Scientist: The target is a bacterial GIY-YIG nuclease family protein: MPHSESKIKTDIKAYVRKEAGPYKSWYIGVTNDPERRLFVEHGVQKENGWWIYRGATSAAVARKVEEHFINLGMDGAPGGGDEKSDVVYAYKKTSRTKP

The starting antibody Fv, with heavy (HC) and light (LC) chains each numbered sequentially, is: VH: QVQLVQSGAEVKKPGSSVKVSCRASGGTFNSFRISWVRQAPGQGLEWMGGIYPSSGTTHYAQKFQGRVTITADASTSTAYMELSSLRSEDTAVYYCARIPDLRGGWVDLGDDIKFYWGQGTLVTVSS VL: AIRMTQSPSSVSASVGDRVTITCRASQSILIFLAWYQQKPGKAPKLLIYSADSLQSGVPSRFSGSGSGTDFTLTISSLQPEDFATYYCQQFYSDPLTFGPGTKVDIK

Predicted structure:
């Protein structure tokens, strides 16, 4: 079941807080294929990395969440994705990841 | 859809070992950590450890470290839990399961998140 | 390891009653808590994920709330099929730990 803007913000905030890392150490984006985007294109380590993704009720909601966290200091690429990109994702950047 | 089917009940003597199997069918065996959880008669649930089948990476609760070995065979989609040096207090139902955890990221796509429990395997340790 | 407690240990209730079960963690687990229902001879069934998110197929009479150390499962109007034992589980860190359970019995 897709999640509301408010719930996704809560979950991402909690996950970042667990790491005690600042928002600037994280990257956020939107996609229709989070596993390819995270593990192939960004190079996030699936089993040892810190990453999260959530299905939103629409692509517009996903973009609102993305914008919210970019405004809080996460790295990101504004204007990414398309009308089918209803998954928001975030990961903790490392020396191996490609933002 | 994934189902986890466990091997049958076992009766063991103290000091011996037991190996319980957990076969995944109808889904992707390699996509989640398989955990082992036990429940003694009339008692609560106790996480023993788990394995990521794709890498073979294991995690154990400290209480069971040194007595439990968790393995996986991706070619048969089967995980195994072996508990050695059995005692009467090891009498329990042993479950394999996918349960909520944060190891290797945190996914929740609503209907895409599936949590599964095997039917349980009763292990009785008696002299 | 994070110690989980539950209150009450048991409750006798009638069909239609509101039932509230609490779970307490020995340290903050933020929102990383799940609730299960278990019936005799059966594996546990997940009801609530991440403190308040109802799993698909679970009746809306079940709800979860809380964050930090204190969490609540509520059954707004108890049904005959709800007589079971309920467990909380933290997934903030390994080792994963469960509460001791709350048995809901027919009055």
């Amino acid at each position: 079941m897709p999640h509301s803007e408010s719930k996704i913000k809560t979950d991402i905030k909690a996950y970042v807080r667990k790491e005690a890392g600042p928002y600037k150490s994280w990257y956020i984006g939107v996609t229709n294929d989070p596993e390819r985007r995270l593990f192939v294109e960004h190079g996030v380590q699936k089993e040892n990395g810190w990453w999260i993704y959530r299905g939103a009720t629409s692509a517009a909601v996903a973009r609102k969440v993305e914008e919210h966290f970019i405004n809080l200091g996460m790295d990101g690429a504004p204007g990414g994705g398309d009308e089918k990109s209803d998954v928001v994702y975030a990961y903790k950047k490392t020396s191996r990841t490609k933002p | 859809q994934v189902q986890l089917v466990q091997s049958g009940a076992e009766v063991k003597k103290p000091g011996s070992s037991v190996k319980v199997s957990c076969r995944a069918s109808g889904g992707t065996f390699n996509s989640f950590r398989i955990s082992w959880v036990r429940q003694a008669p009339g008692q609560g649930l106790e996480w023993m450890g788990g394995i990521y089948p794709s890498s073979g990476t294991t995690h154990y609760a400290q209480k069971f470290q040194g007595r439990v070995t968790i393995t996986a065979d991706a070619s048969t989609s089967t995980a195994y839990m072996e508990l050695s040096s059995l005692r009467s207090e090891d009498t329990a139902v042993y479950y394999c399961a996918r349960i909520p955890d944060l190891r290797g990221g945190w996914v929740d796509l609503g209907d895409d998140i599936k949590f599964y429990w095997g039917q349980g395997t009763l292990v009785t340790v008696s002299s | 390891a994070i110690r989980m407690t539950q209150s009450p240990s048991s409750v006798s209730a009638s069909v239609g009653d509101r039932v509230t079960i609490t779970c307490r963690a020995s340290q903050s687990i933020l929102i990383f808590l799940a609730w299960y229902q278990q019936k005799p001879g059966k594996a546990p069934k997940l009801l609530i994920y991440s403190a308040d998110s109802l799993q698909s197929g679970v009746p809306s009479r079940f709800s979860g709330s809380g964050s930090g150390t204190d969490f609540t499962l509520t059954i707004s109007s108890l049904q005959p099929e709800d007589f079971a034992t309920y467990y909380c589980q933290q997934f903030y860190s390994d080792p994963l730990t469960f509460g001791p359970g709350t048995k809901v019995d027919i009055k």

Every structure and every effect of a mutation discussed here is computed rather than measured.

What happens with HC G105S, in CDR-H3?

Colleague: HC Gly105 only grazes target Tyr15, Lys46, Gly49 and Trp51. The serine design underperforms badly in silico, and no reliable binding pose emerges. The loop may need glycine's small size or its unusual backbone freedom here.

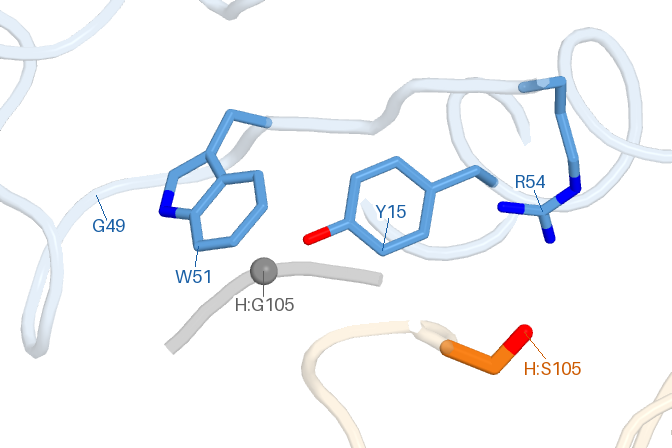
HC G105S overlaid on the earlier pose near target Tyr15, Gly49, Trp51 and Arg54, with the old side chain gray, the new one orange and target residues blue. Dashes in these pictures mark polar contacts in a single prediction; a bond that most other predictions lack is treated as absent in the text.

Scientist: What about HC T57F, in CDR-H2?

Colleague: HC Thr57 has no consistent contact with the target. Predicted affinity is essentially unchanged. Phenylalanine finds no partner either, so the ring probably adds nothing to the interface.

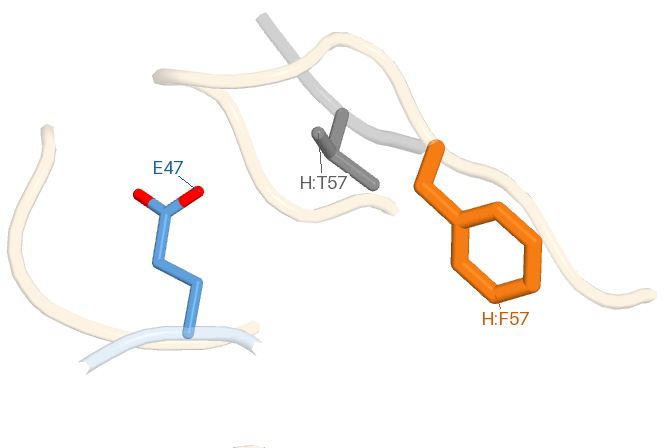
HC T57F with target Glu47.

Scientist: And HC G110L, in CDR-H3?

Colleague: HC Gly110 makes a backbone hydrogen bond with target Met1. The calculation favors the mutation, and this design becomes the baseline. Leucine trades that bond for contact with target Met1 and His3, while HC Asp108 stops packing against His3 and LC Ser50 loses its backbone bond to target Lys7. The new packing may help, as may a backbone less flexible than glycine's.

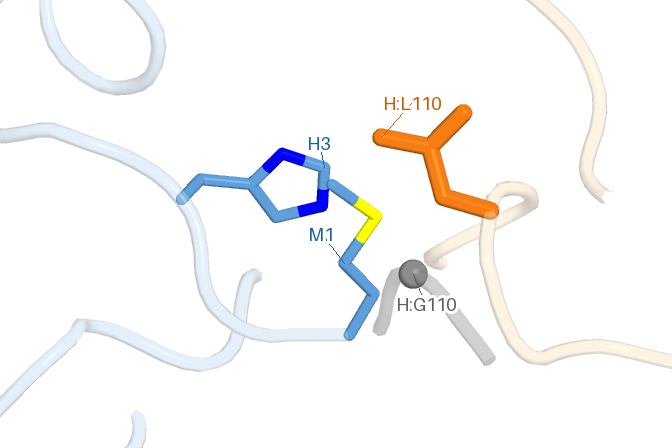
HC G110L with target Met1 and His3.

Scientist: How does LC S50E fare, in CDR-L2?

Colleague: LC Ser50 hydrogen-bonds to target Lys7. Predicted affinity is far lower, and the complex cannot be placed with confidence. Glutamate could in principle pair with the lysine, but it may be too large here, and target Asp11 nearby could repel it.

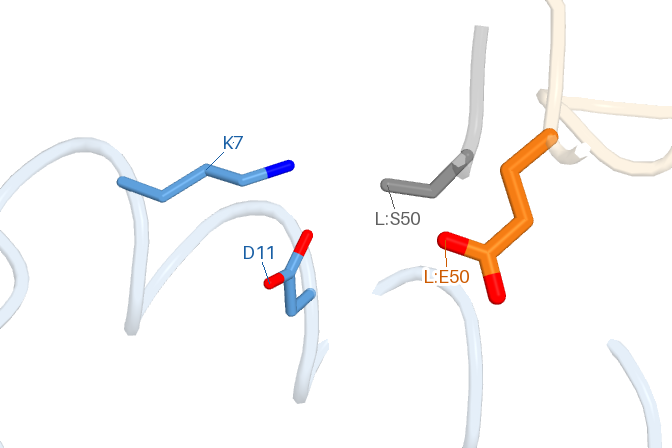
LC S50E with target Lys7 and Asp11.

Scientist: What does HC R103T/V107R do in CDR-H3?

Colleague: HC Arg103 just brushes target Glu47, while HC Val107 rests against target Trp51 and hydrogen-bonds through the backbone to Arg54. The pair outperforms the baseline in silico and is carried forward. HC Thr103 remains marginal. HC Arg107 forms a salt bridge with target Glu35, lies against Trp51 and Tyr53, and hydrogen-bonds to Tyr53, despite the like charge of Lys46 nearby. HC Asp108 also gains a backbone bond with target Tyr53. Arginine's long stem and charged tip plausibly suit this aromatic and acidic patch, though this design cannot separate the two mutations.

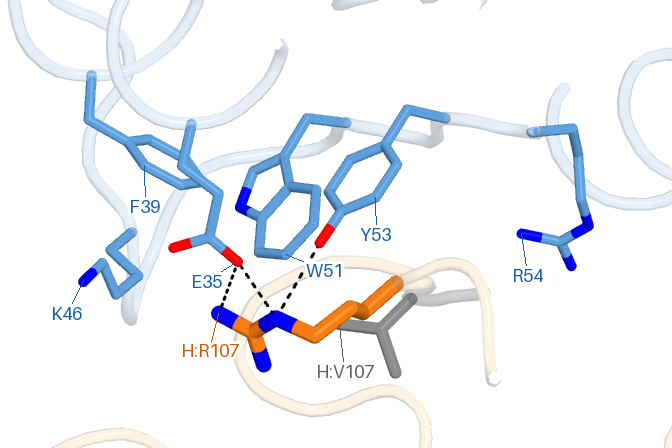
HC V107R with target Glu35, Phe39, Lys46, Trp51, Tyr53 and Arg54.

Scientist: Suppose HC G105M is combined with LC Y92F.

Colleague: HC Gly105 lightly touches the target around Tyr15 and Trp51, and LC Tyr92 in CDR-L3 contacts target Lys18 through packing and a backbone hydrogen bond. This design is disfavored by the calculation. LC Phe92 keeps only the packing, and HC Met105 has no stable partner. HC Arg107 picks up contacts with target Tyr15, Lys46 and Gly49, but HC Trp106 loses its backbone pairing with target Trp51 and Tyr53. Methionine may distort the loop, although either mutation could contribute.

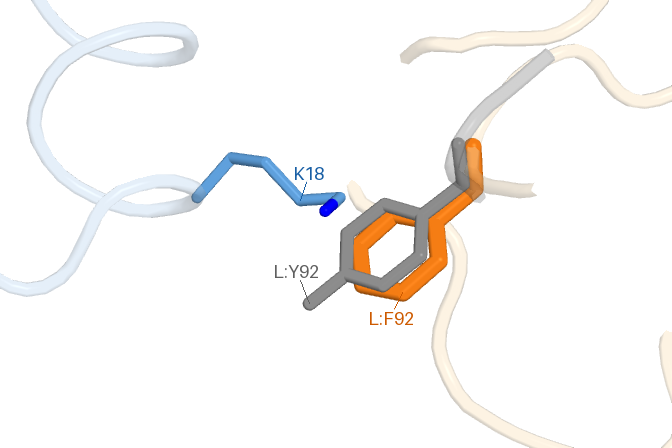
LC Y92F with target Lys18.

Scientist: What about HC L110T?

Colleague: In the current baseline, HC Leu110 only skims target Met1. Predicted affinity is higher with threonine, making this the new baseline. Its own contact with Met1 is just as faint, but LC Ile31 gains contact with target Thr10 and LC Ser50 regains its backbone bond to target Lys7. The local contacts don't explain the gain, which may come from the loop's shape.

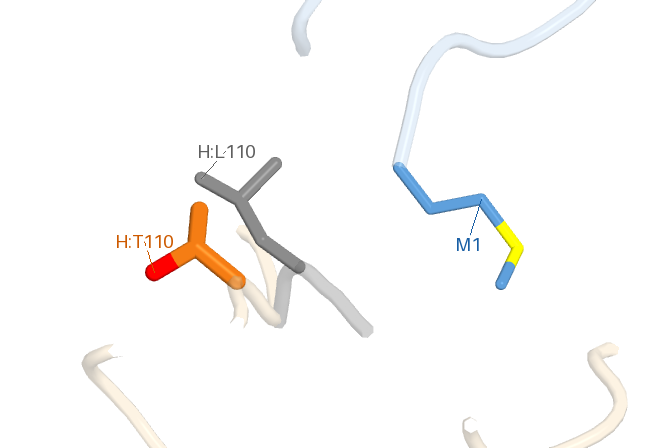
HC L110T with target Met1.

Scientist: And LC L30I, in CDR-L1?

Colleague: LC Leu30 lies against target Arg17 and Lys18. The calculation has no real preference. Isoleucine keeps both and adds target Ala14, while LC Ile31 loses target Thr10 and Asp11, and LC Ser50 loses its backbone bond. Either hydrophobic shape seems able to cover this part of the helix.

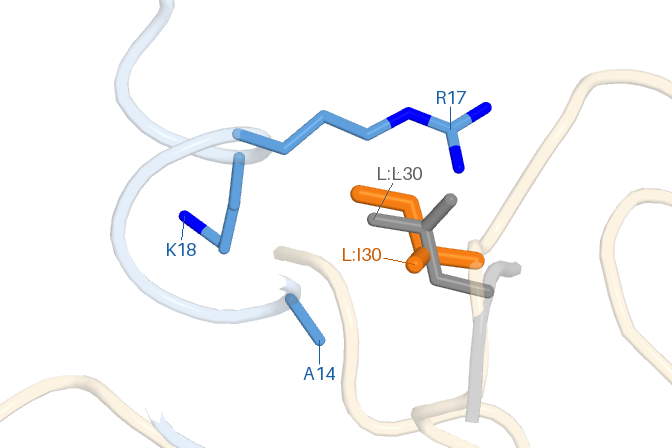
LC L30I with target Ala14, Arg17 and Lys18.

Scientist: What comes of HC W106M/D108Y?

Colleague: HC Trp106 nestles among target Asp11, Tyr15, Ile52 and Arg54, and its backbone pairs with Trp51 and Tyr53. HC Asp108 hydrogen-bonds to target His3 and the backbones of Tyr53 and Gly55. Replacing both sends predicted affinity far lower, and the pose shifts. HC Met106 merely grazes target Glu47, HC Tyr108 moves to target Tyr15 and Trp51, and HC Arg107 loses its salt bridge. The original pair probably holds the loop in register along the target's strand, but their separate contributions are unknown.

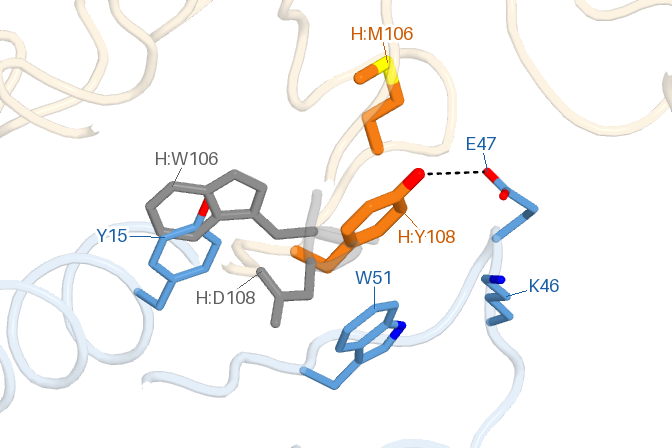
HC W106M/D108Y with target Tyr15, Lys46, Glu47 and Trp51, the old binder overlaid on the new pose.

Scientist: How about HC S54E/L109M?

Colleague: HC Ser54 in CDR-H2 hydrogen-bonds to target Glu47, and HC Leu109 in CDR-H3 hardly reaches target Met1. In silico, the design is level with the baseline. HC Glu54 brushes target Lys46, HC Met109 has no lasting contact, and HC Thr57 now bonds to target Glu47, perhaps making up for the serine.

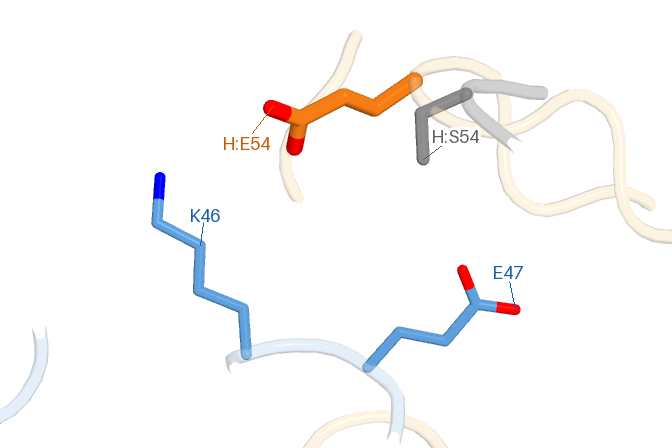
HC S54E with target Lys46 and Glu47.

Scientist: What if the mutation is HC S54D?

Colleague: Starting again from the serine bonded to target Glu47, predicted affinity stays about the same. Aspartate makes no consistent contact, and some LC contacts with target Lys7, Thr10 and Asp11 drop out. The serine's bond appears dispensable.

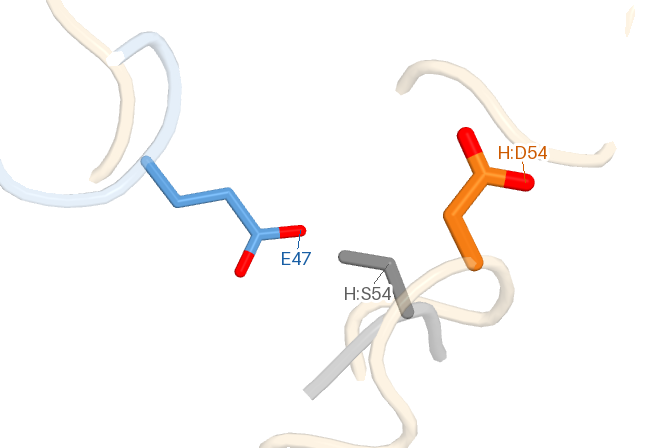
HC S54D with target Glu47.

Scientist: And HC S54E alone?

Colleague: It replaces the same partner of target Glu47, and is neither favored nor disfavored. Glutamate stays clear of the target, and LC Ile31 loses target Thr10. The side chain can probably turn toward solvent, avoiding the like charge.

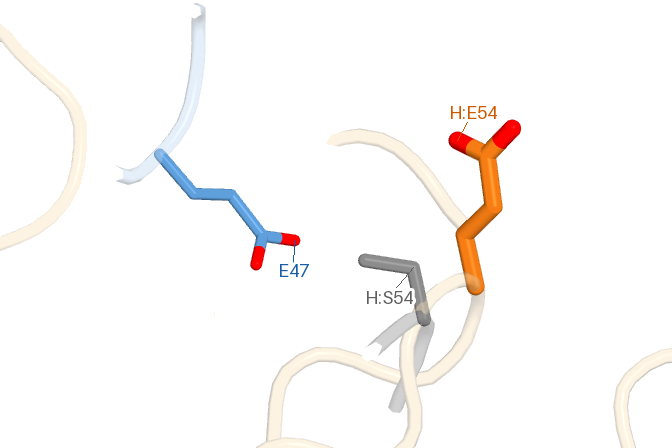
HC S54E with target Glu47.

Scientist: What does HC S54G do?

Colleague: It removes the side chain that bonds to target Glu47. The design performs much like the baseline in silico. Glycine makes no regular contact, and the LC Ile31 contact with target Thr10 and the LC Ser50 bond both lapse. This position seems not to need a side chain at all.

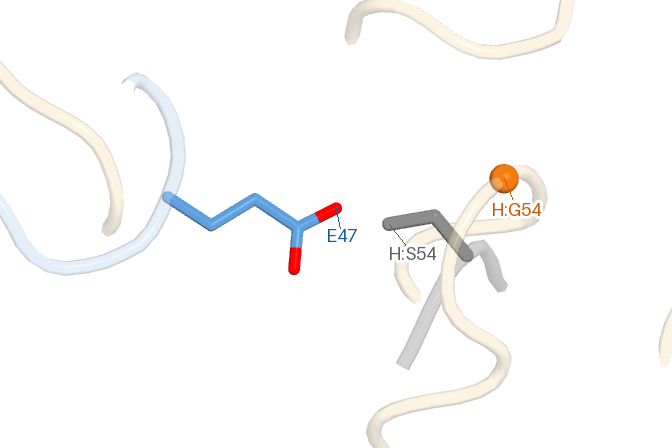
HC S54G with target Glu47.

Scientist: What about HC Y52F, also in CDR-H2?

Colleague: HC Tyr52 leans against target Glu47. Predicted affinity hardly moves. Phenylalanine keeps that contact, suggesting the hydroxyl adds little. The same LC contacts lapse again without apparent cost.

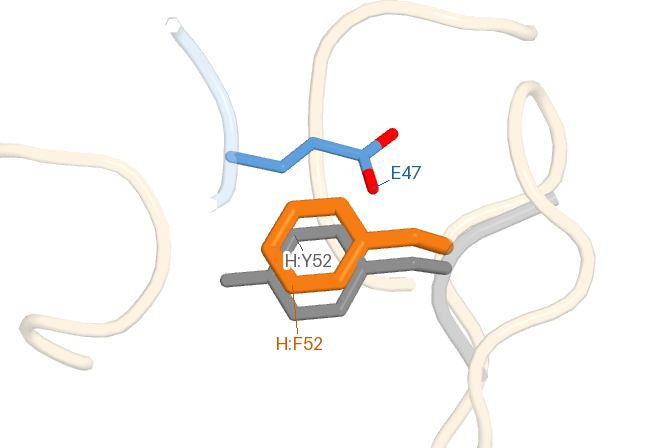
HC Y52F with target Glu47.

Scientist: And HC R107Y?

Colleague: HC Arg107 bridges to target Glu35, lies along Trp51 and Tyr53, and hydrogen-bonds to Tyr53. Tyrosine underperforms in silico, so arginine stays. The ring still meets both aromatics, but the salt bridge and hydrogen bond disappear, as do those LC contacts. Arginine's polar interactions, which valine also lacks, likely matter beyond packing alone.

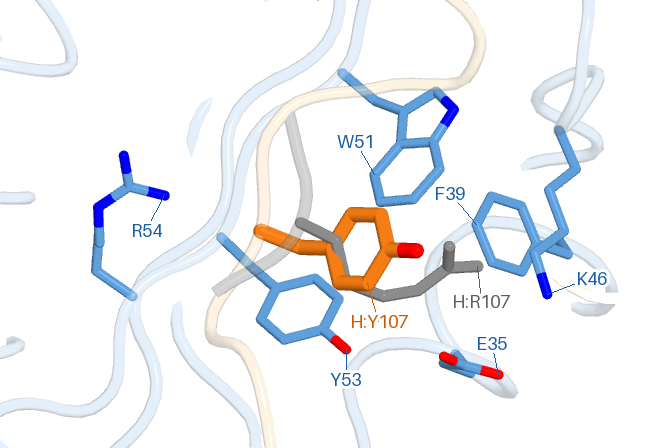
HC R107Y with target Glu35, Phe39, Lys46, Trp51, Tyr53 and Arg54.

Scientist: How does HC S54T compare?

Colleague: The hydroxyl of HC Ser54 bonds to target Glu47, and threonine also carries one. The calculation rates the two designs about equally. Threonine does not keep the bond, and the same LC contacts fade, which again suggests a tolerant position at the interface's edge.

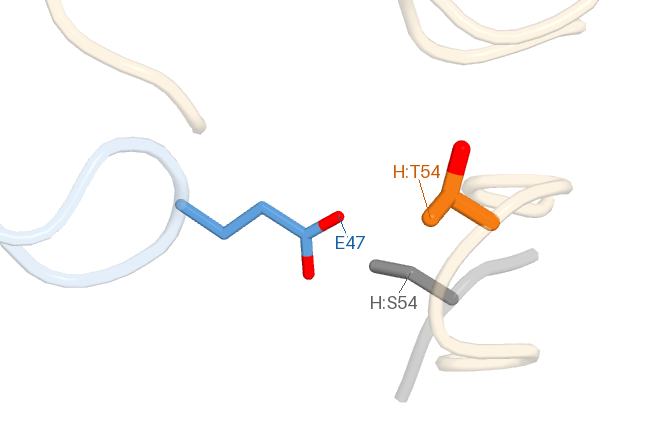
HC S54T with target Glu47.

Scientist: What happens with HC G105F and LC L30M together?

Colleague: HC Gly105 sits lightly against target Tyr15, Lys46, Gly49 and Trp51, while LC Leu30 contacts target Arg17 and Lys18. The combination is strongly disfavored by the calculation. LC Met30 keeps its contacts and adds target Ala14. HC Phe105 finds no steady partner, and HC Trp106 again loses its backbone pairing with target Trp51 and Tyr53. That resemblance to the HC Met105 design points toward the glycine replacement, without isolating it.

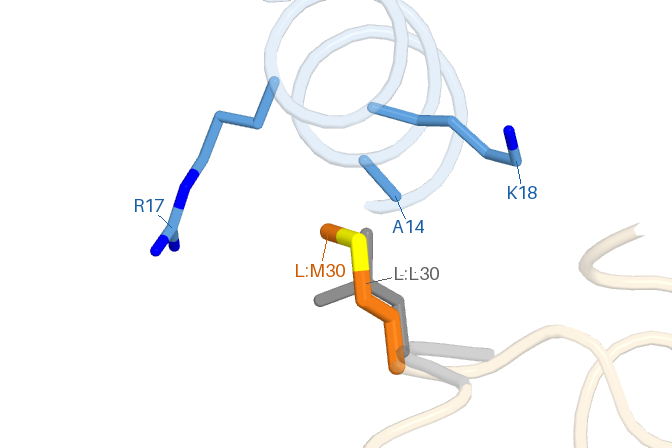
LC L30M with target Ala14, Arg17 and Lys18.

Scientist: And HC G105V with LC S50V?

Colleague: HC Gly105 has those same light contacts, and LC Ser50 makes a backbone hydrogen bond to target Lys7. Predicted affinity falls steeply, leaving no trustworthy pose to examine. Both positions may be too confined for a branched side chain, and either mutation could be responsible.

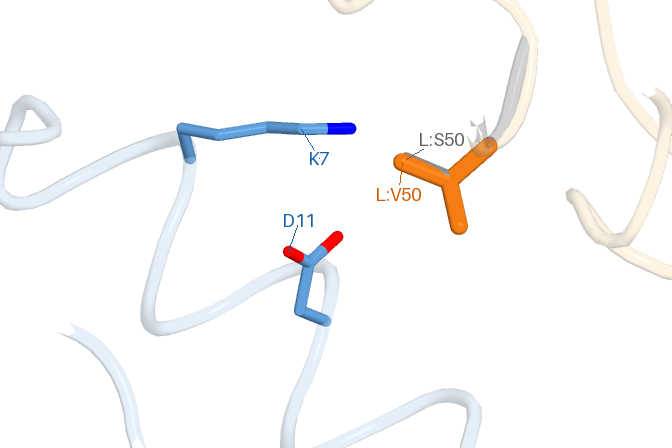
LC S50V overlaid on the earlier pose with target Lys7 and Asp11.

Scientist: Which design is best overall?

Colleague: The one carrying HC R103T/V107R/G110T. It far outperforms the starting design in silico, and its interface is predicted with confidence. Its sequence is: VH: QVQLVQSGAEVKKPGSSVKVSCRASGGTFNSFRISWVRQAPGQGLEWMGGIYPSSGTTHYAQKFQGRVTITADASTSTAYMELSSLRSEDTAVYYCARIPDLTGGWRDLTDDIKFYWGQGTLVTVSS VL: AIRMTQSPSSVSASVGDRVTITCRASQSILIFLAWYQQKPGKAPKLLIYSADSLQSGVPSRFSGSGSGTDFTLTISSLQPEDFATYYCQQFYSDPLTFGPGTKVDIK

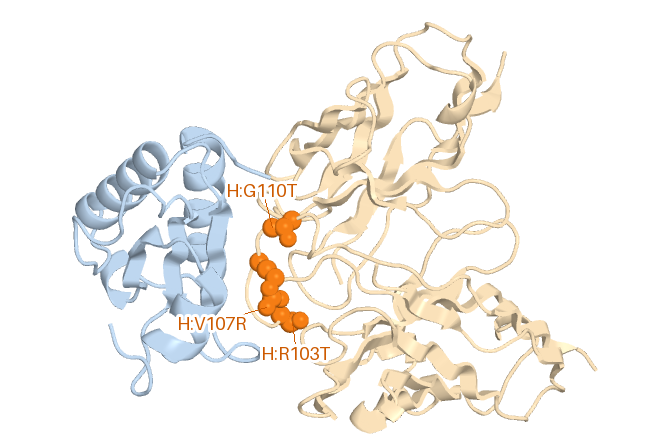
The final complex, with the target pale blue, the binder pale orange and side chains that differ from the start as orange spheres.

Scientist: So what does this target want from a binder?

Colleague: The predictions favor a CDR-H3 whose backbone pairs with the target strand around Trp51 and Tyr53. That means glycine at HC 105, a large aromatic tryptophan at HC 106 against target Tyr15, Ile52 and Arg54, arginine at HC 107 reaching target Glu35, and a small hydrogen-bonding aspartate at HC 108. Threonine is preferred at HC 110, for reasons the contacts leave unclear.

Along the target helix, the modelled interface uses hydrophobic or aromatic side chains at HC 102 and LC 30, 31, 32 and 92, covering the stretch from Thr10 to Lys18. LC Ser50 and LC Asp52 meet target Lys7. CDR-H2 appears more forgiving, since the mutations at HC 52, 54 and 57 make little difference.

The calculations argue against replacing HC Gly105, enlarging LC Ser50, exchanging HC Trp106 and Asp108 together, or giving up the positive charge at HC 107.